Predicted effects of mutations in a minibinder against guanylate kinase

The target was guanylate kinase, with the sequence: MNKGKLFILSGQSGVGKNTIAKQMLENLDLVKIITCTTRDPRPDEIDGKDYFFLTEEDFADKIGNNYFLEYAKVHNWHYGTPKEQAENLLNDGKNILMVIDVQGGVQIKEKMPEARLIFVKYTDGKLEDQIRNRMKNDSSRKELTEEEILKRIESAKKEASYIQDYDYAVTNPDGQPEKAIEEIGGIISKEINEN

The starting 78-residue minibinder had the sequence: MSILDKPFKDLTSDEIDEVIKIAVEEAKKKYPEEFDSVIGDNMLIADFVELFEEFGSEKSFNEVGDEIIDVLYEDYLQ

Structure prediction before any mutation:
């Protein structure tokens, strides 16, 4: 049985999820899924390639028909992941990578328990220090205020409460994304090679 | 007064939509390789809204928009 696997990458704010995801897609045989949105397309976006662009009415109808693995309202727009597209890709033996917040990850795990959820986190006991160090060392010319830093710390603590719902937790040490990239790549490669 | 000069707290829902669209466009212009990545813009939009609140609803896009974009860039780069 060579059904593909769905990998969900989530993590604390500022932990480098985008860099890790880019490396996974470049280094491994993973595909992206085309999601739905209710925002209007930009001039350079193509329906069915960048997103499936739906009206709010069409999106609501699809919610009522259990069309989505996960969906969320982001500001005034809806975004959702088509369940059938995911299933068709997996049945075709494709392995999928998605970067999703923890709320979306939980939705997917409930509907597709075979999905593999990977949480990227700060070093244990170092969360506040690592956030502050990243904020001090950014290349921007303006430092964040203490209030802004404290809000990021609070968000990261809230996100960490979801670790128990995830299949894997991987630490991304400050300034060393290569270690997290190697560990997550190993997890994904091992999972892909399991029958 | 331009919507880009209005404090975020004073914007209507439609004006907030327009400011967010401008912010995403400016972010993709400033850092095209980083924000044209595997991550869909739904996460970028959500992070923008959260940072607008963190910088305070008393501020406008022209006051803090460039700083918010740079904070997002560092989050996405690292």

All structures and effects described here were predicted by computation, and none was measured experimentally.

The first mutant, V38->S/V71->N, was predicted to weaken binding. In the starting design, loop residue V38 lay against target A21, L25 and K32, while V71 in helix 3 only grazed target R152. The mutant could not be placed reliably. Loss of nonpolar packing at position 38 was a plausible cause, but the two mutations were not separated.

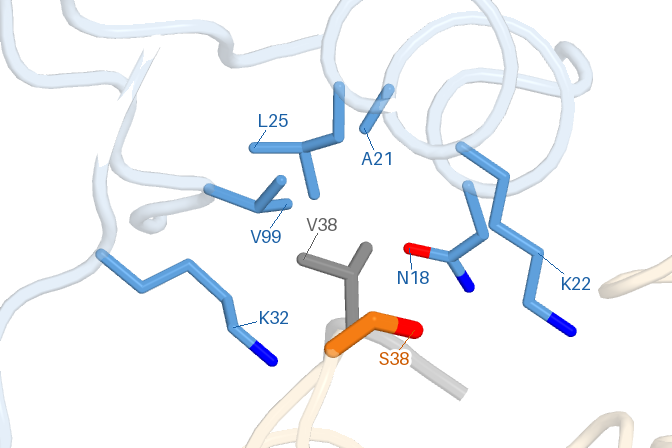
Binder V38->S near target A21, L25 and K32, with the old side chain in gray, the new one in orange and target residues in blue. These views use one predicted model apiece and draw its polar contacts as dashes; some don't hold up in repeat predictions, and the text doesn't count them.

D17->F/E74->Q weakened predicted binding greatly. Binder D17 in helix 1 had hydrogen-bonded to target H75 and N76, and binder E74 in helix 3 had touched target D138. No dependable pose emerged, but phenylalanine is bulky and cannot make those hydrogen bonds, which made position 17 the likelier cause.

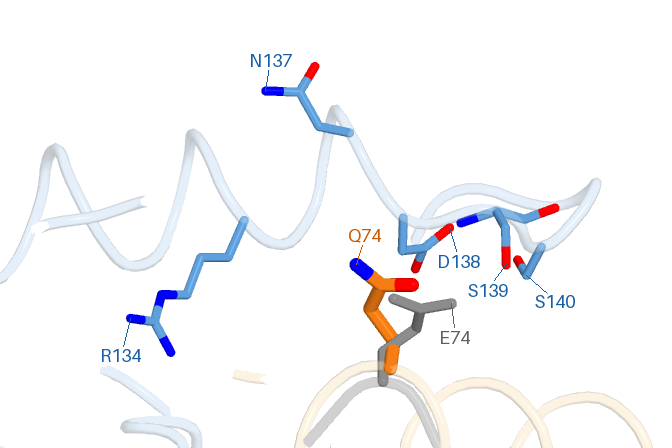
Binder E74->Q, overlaid on the parent's pose, near target R134, D138 and S140.

L51->F/E67->P left predicted binding about the same. In helix 2, the larger F51 rested on target R152, which leucine had scarcely reached, while proline in helix 3 gave up a contact with target K142. Backbone hydrogen bonds to target G16, N18 and T19 were also lost, so gains and losses may have cancelled.

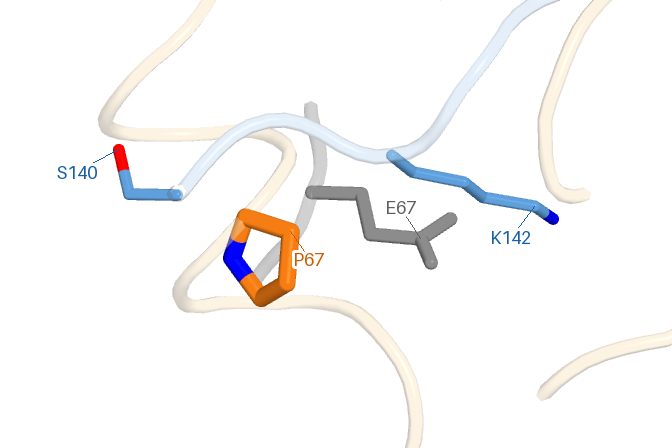
Binder E67->P beside target S140 and K142.

E54->V was predicted to have little effect on binding. Valine kept this helix 2 position against target K151 and also reached target E148, suggesting that the site did not require a negative charge.

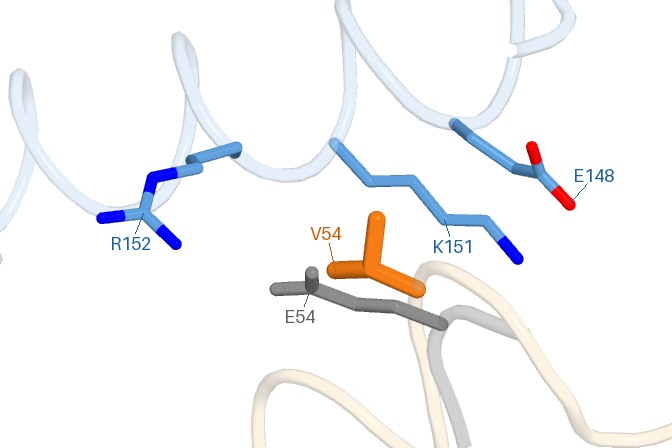
Binder E54->V with target E148, K151 and R152.

The charge reversal E74->K made no appreciable difference to predicted binding. Contact with target D138 gave way to a backbone hydrogen bond with target R134, and binder Q78 lost its backbone bond to target G16. The lysine formed no salt bridge with the nearby aspartate.

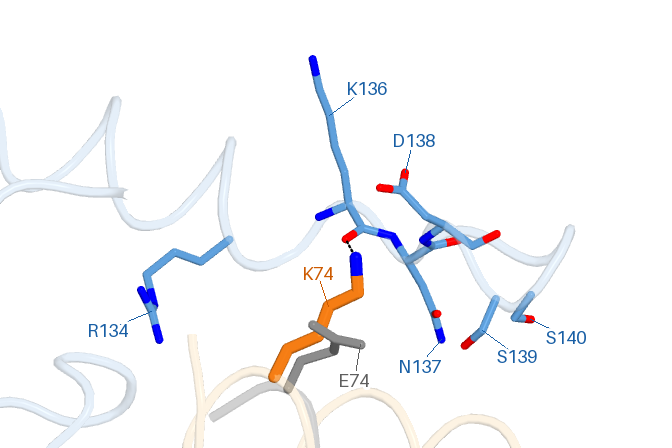
Binder E74->K near target R134, D138 and S140.

A large weakening of binding was predicted for I39->V/D41->N/I45->V. Binder D41 in helix 2 had formed salt bridges with target R39 and R42 and hydrogen bonds with target Y51 and Y79. Binder I39 had contacted target N18 and V99, and binder I45 target V74 and W77. The mutant had no reliable pose, and removing the charge, shortening the isoleucines or both could have been responsible.

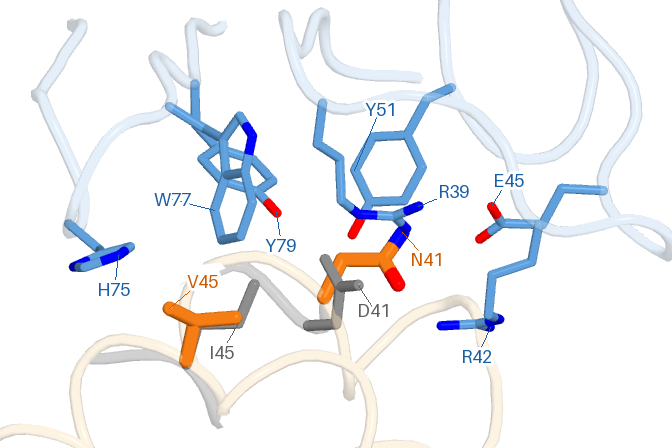
Binder D41->N/I45->V, overlaid on the parent's pose, with target R39, R42, Y51, W77 and Y79.

With E53->D/D70->S/E74->L, predicted binding was essentially unchanged. Binder positions 70 and 74 exchanged their contacts with target S140 and D138 for target R141, and position 53, previously without a stable partner, only brushed target K151. The starting design remained the parent.

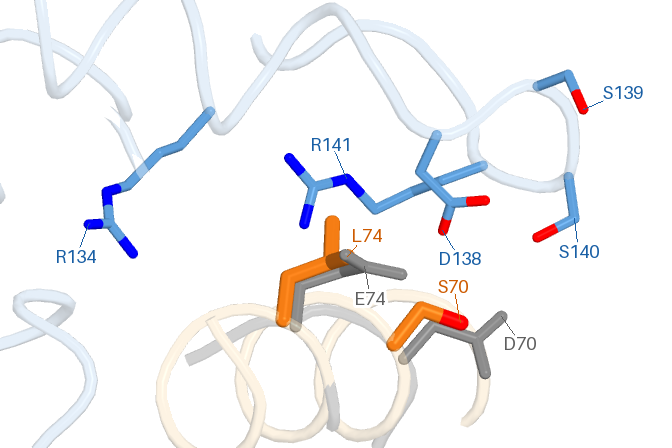
Binder D70->S/E74->L near target D138, S140 and R141.

D17->S/K21->L was predicted to strengthen binding and became the parent. In helix 1, serine preserved the hydrogen bonds to target H75 and N76, and leucine replaced lysine against target W77. Elsewhere, binder Y76 gained a backbone hydrogen bond to target N18, while binder I20 lost contact with target W77. Uncharged side chains may have been easier to bury against this aromatic patch, although neither mutation was tested alone.

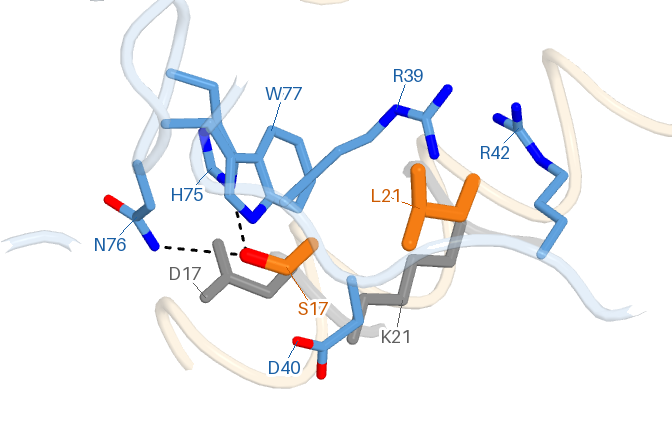
Binder D17->S/K21->L with target H75, N76 and W77.

On this parent, E54->Y was neutral for predicted binding. Tyrosine still lay against target K151 but could not keep the salt bridge that glutamate made there, again suggesting that the charge was dispensable.

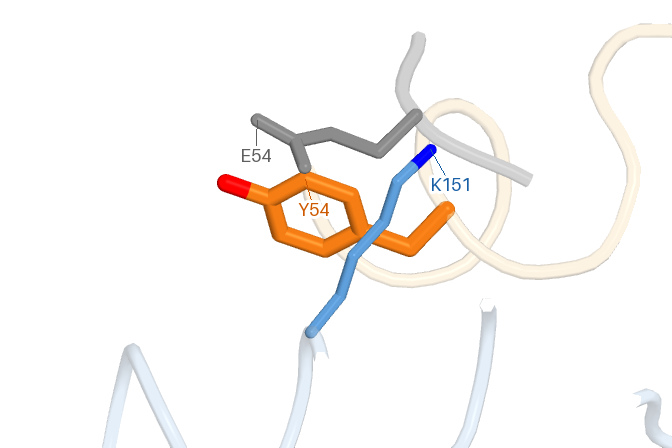
Binder E54->Y beside target K151.

V38->S/M43->D/F55->Y weakened binding in the predictions. Binder S38 traded packing against target A21, K22 and L25 for a backbone hydrogen bond to target K32. In helix 2, D43 largely lost methionine's contacts with target V99 and I100, and Y55 met target L144 instead of E148, K151 and R152. All three mutations added polarity, so poorer hydrophobic packing was a reasonable explanation.

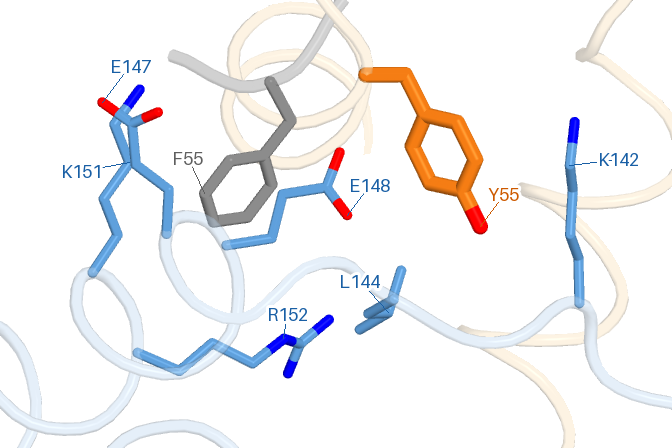
Binder F55->Y among target L144, E148, K151 and R152.

E74->D barely altered predicted binding. The shorter side chain lost contact with target R141, and its negative charge remained close to that of target D138.

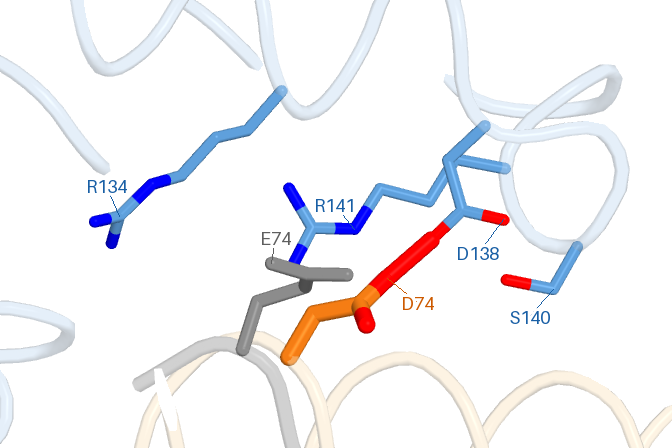
Binder E74->D near target D138 and R141.

For N42->R, stronger binding was predicted, and the mutation was carried forward. Asparagine at this helix 2 position had contacted only target Y79. Arginine kept that contact, reached target I100 and formed salt bridges with target E70 and D101. Its length and positive charge probably allowed it to engage an acidic site that asparagine had left unused.

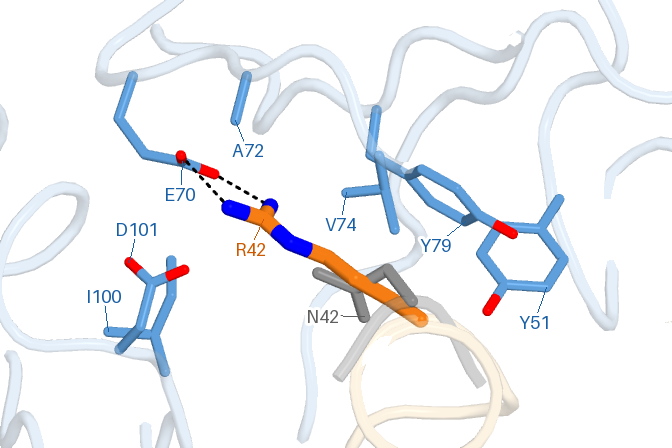
Binder N42->R with target E70, Y79, I100 and D101.

S17->N/E54->Y was predicted to weaken binding relative to the new parent. Binder N17 retained side-chain hydrogen bonds to target H75 and N76 but lost the backbone bond to H75, while binder Y54 touched target R152 as well as K151. Because E54->Y alone had been neutral on an earlier parent, the larger side chain at position 17 was the more probable cause.

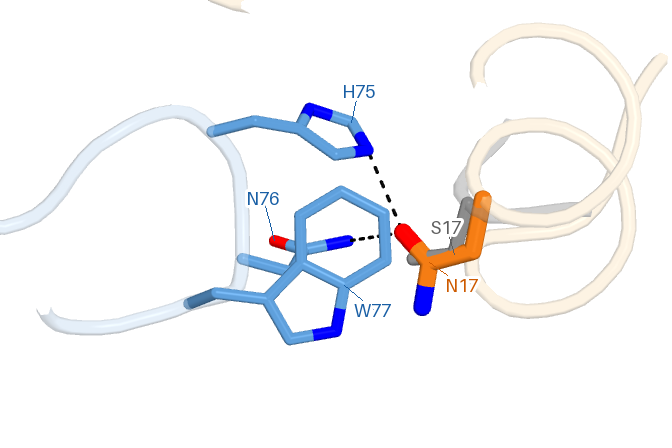
Binder S17->N beside target H75, N76 and W77.

The mutant D41->Q/A46->V/E74->N showed weaker predicted binding. Binder Q41 hydrogen-bonded to target R39 but lacked the salt bridges to target R39 and R42. Binder V46 made fuller contact with target V74, and binder N74 lost its contacts. The pose also shifted, and the salt bridge between binder D75 and target R152 disappeared. Since position 74 had tolerated several substitutions, the lost charge at position 41 was a likely, though unisolated, cause.

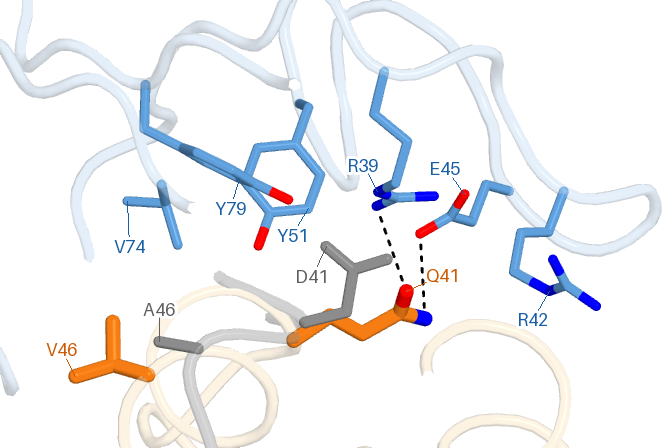
Binder D41->Q/A46->V with target R39, R42, Y51 and V74.

F8->Y/I16->Q/E54->I strengthened predicted binding, and all three mutations were retained. Binder I54 lay across target E148, K151 and R152, where glutamate had met only K151. Binder Y8 in a loop gained a marginal contact with target H75, and Q16 in helix 1 touched that histidine less than isoleucine had. Broader packing at position 54 may have helped, but valine and tyrosine there had brought no gain, so the contacts did not fully explain the result.

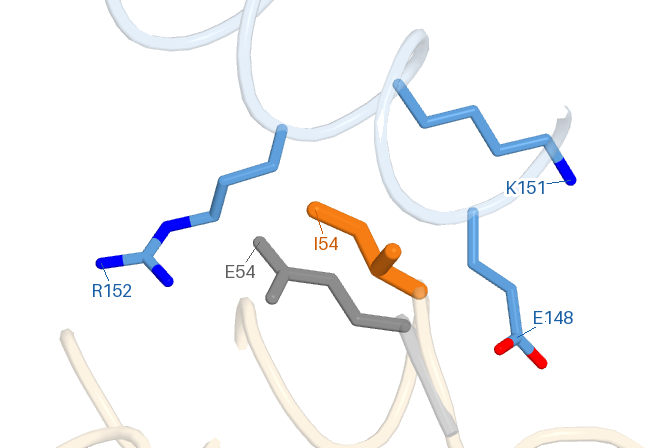
Binder E54->I with target E148, K151 and R152.

A46->I was predicted to leave binding much as it was and was not kept. Isoleucine pressed against target V74 and D101, whereas alanine had only skimmed V74. The added contact apparently offered no net benefit.

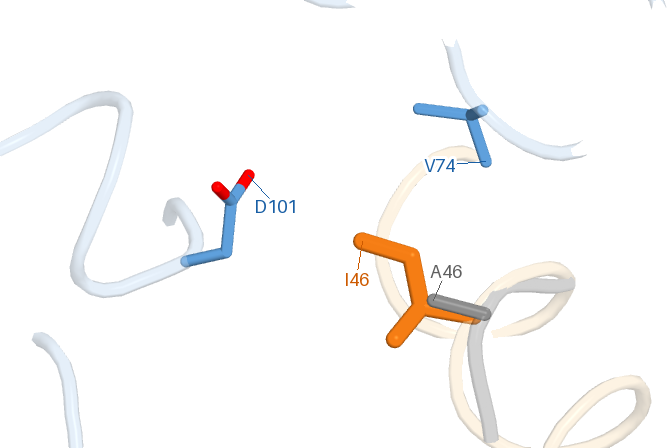
Binder A46->I beside target V74 and D101.

L21->I neither strengthened nor weakened predicted binding appreciably, and leucine was retained. Both isomers rested on target W77, suggesting that nonpolar character mattered more than branching.

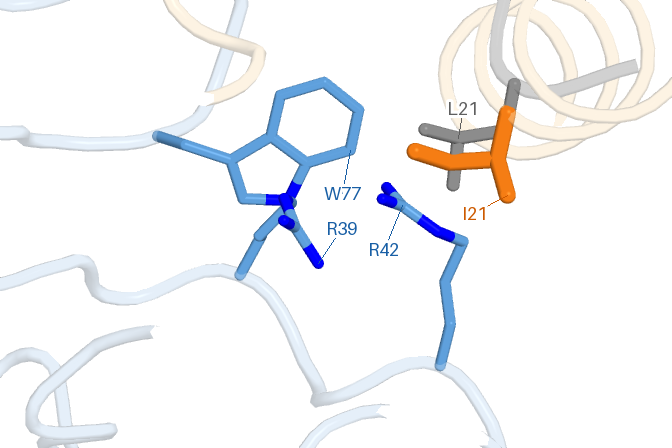
Binder L21->I near target R39, R42 and W77.

The best design overall carried F8->Y/I16->Q/D17->S/K21->L/N42->R/E54->I. Together these mutations were predicted to strengthen binding greatly over the start, and the interface was modelled with confidence.

Its sequence was: MSILDKPYKDLTSDEQSEVILIAVEEAKKKYPEEFDSVIGDRMLIADFVELFEIFGSEKSFNEVGDEIIDVLYEDYLQ

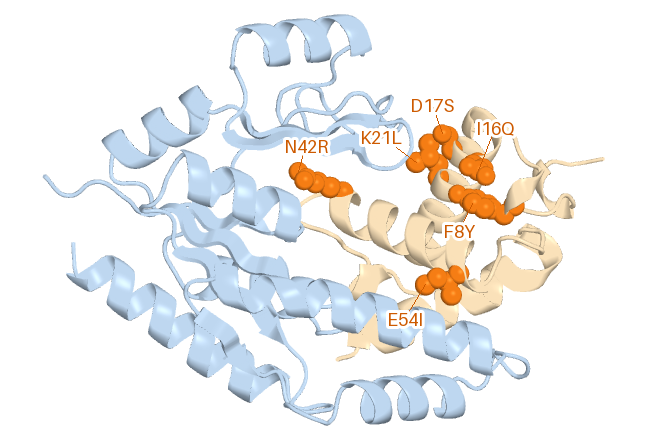
The whole final complex, with the target in pale blue, the binder in pale orange and side chains that differ from the start as orange spheres.

Overall, the predictions favored adjacent, opposite charges on binder helix 2: aspartate at position 41, facing target R39, R42, Y51 and Y79, and arginine at position 42, reaching target E70 and D101. On helix 1 they favored a small hydrogen-bonding residue at position 17 for target H75 and N76, combined with an aliphatic residue at position 21 for target W77. Nonpolar side chains completed the preferred interface, with binder V38, I39, M43 and I45 meeting target A21, K22, W77 and V99 to D101, and binder I54 and F55 lying along target E148, K151 and R152.

The predictions disfavored neutral amides at binder position 41, asparagine or phenylalanine at 17, and polar replacements at 38 and 43, although each of these was inferred from mutants with several changes. Varying binder position 74 or adding bulk at 46 offered little predicted gain in binding.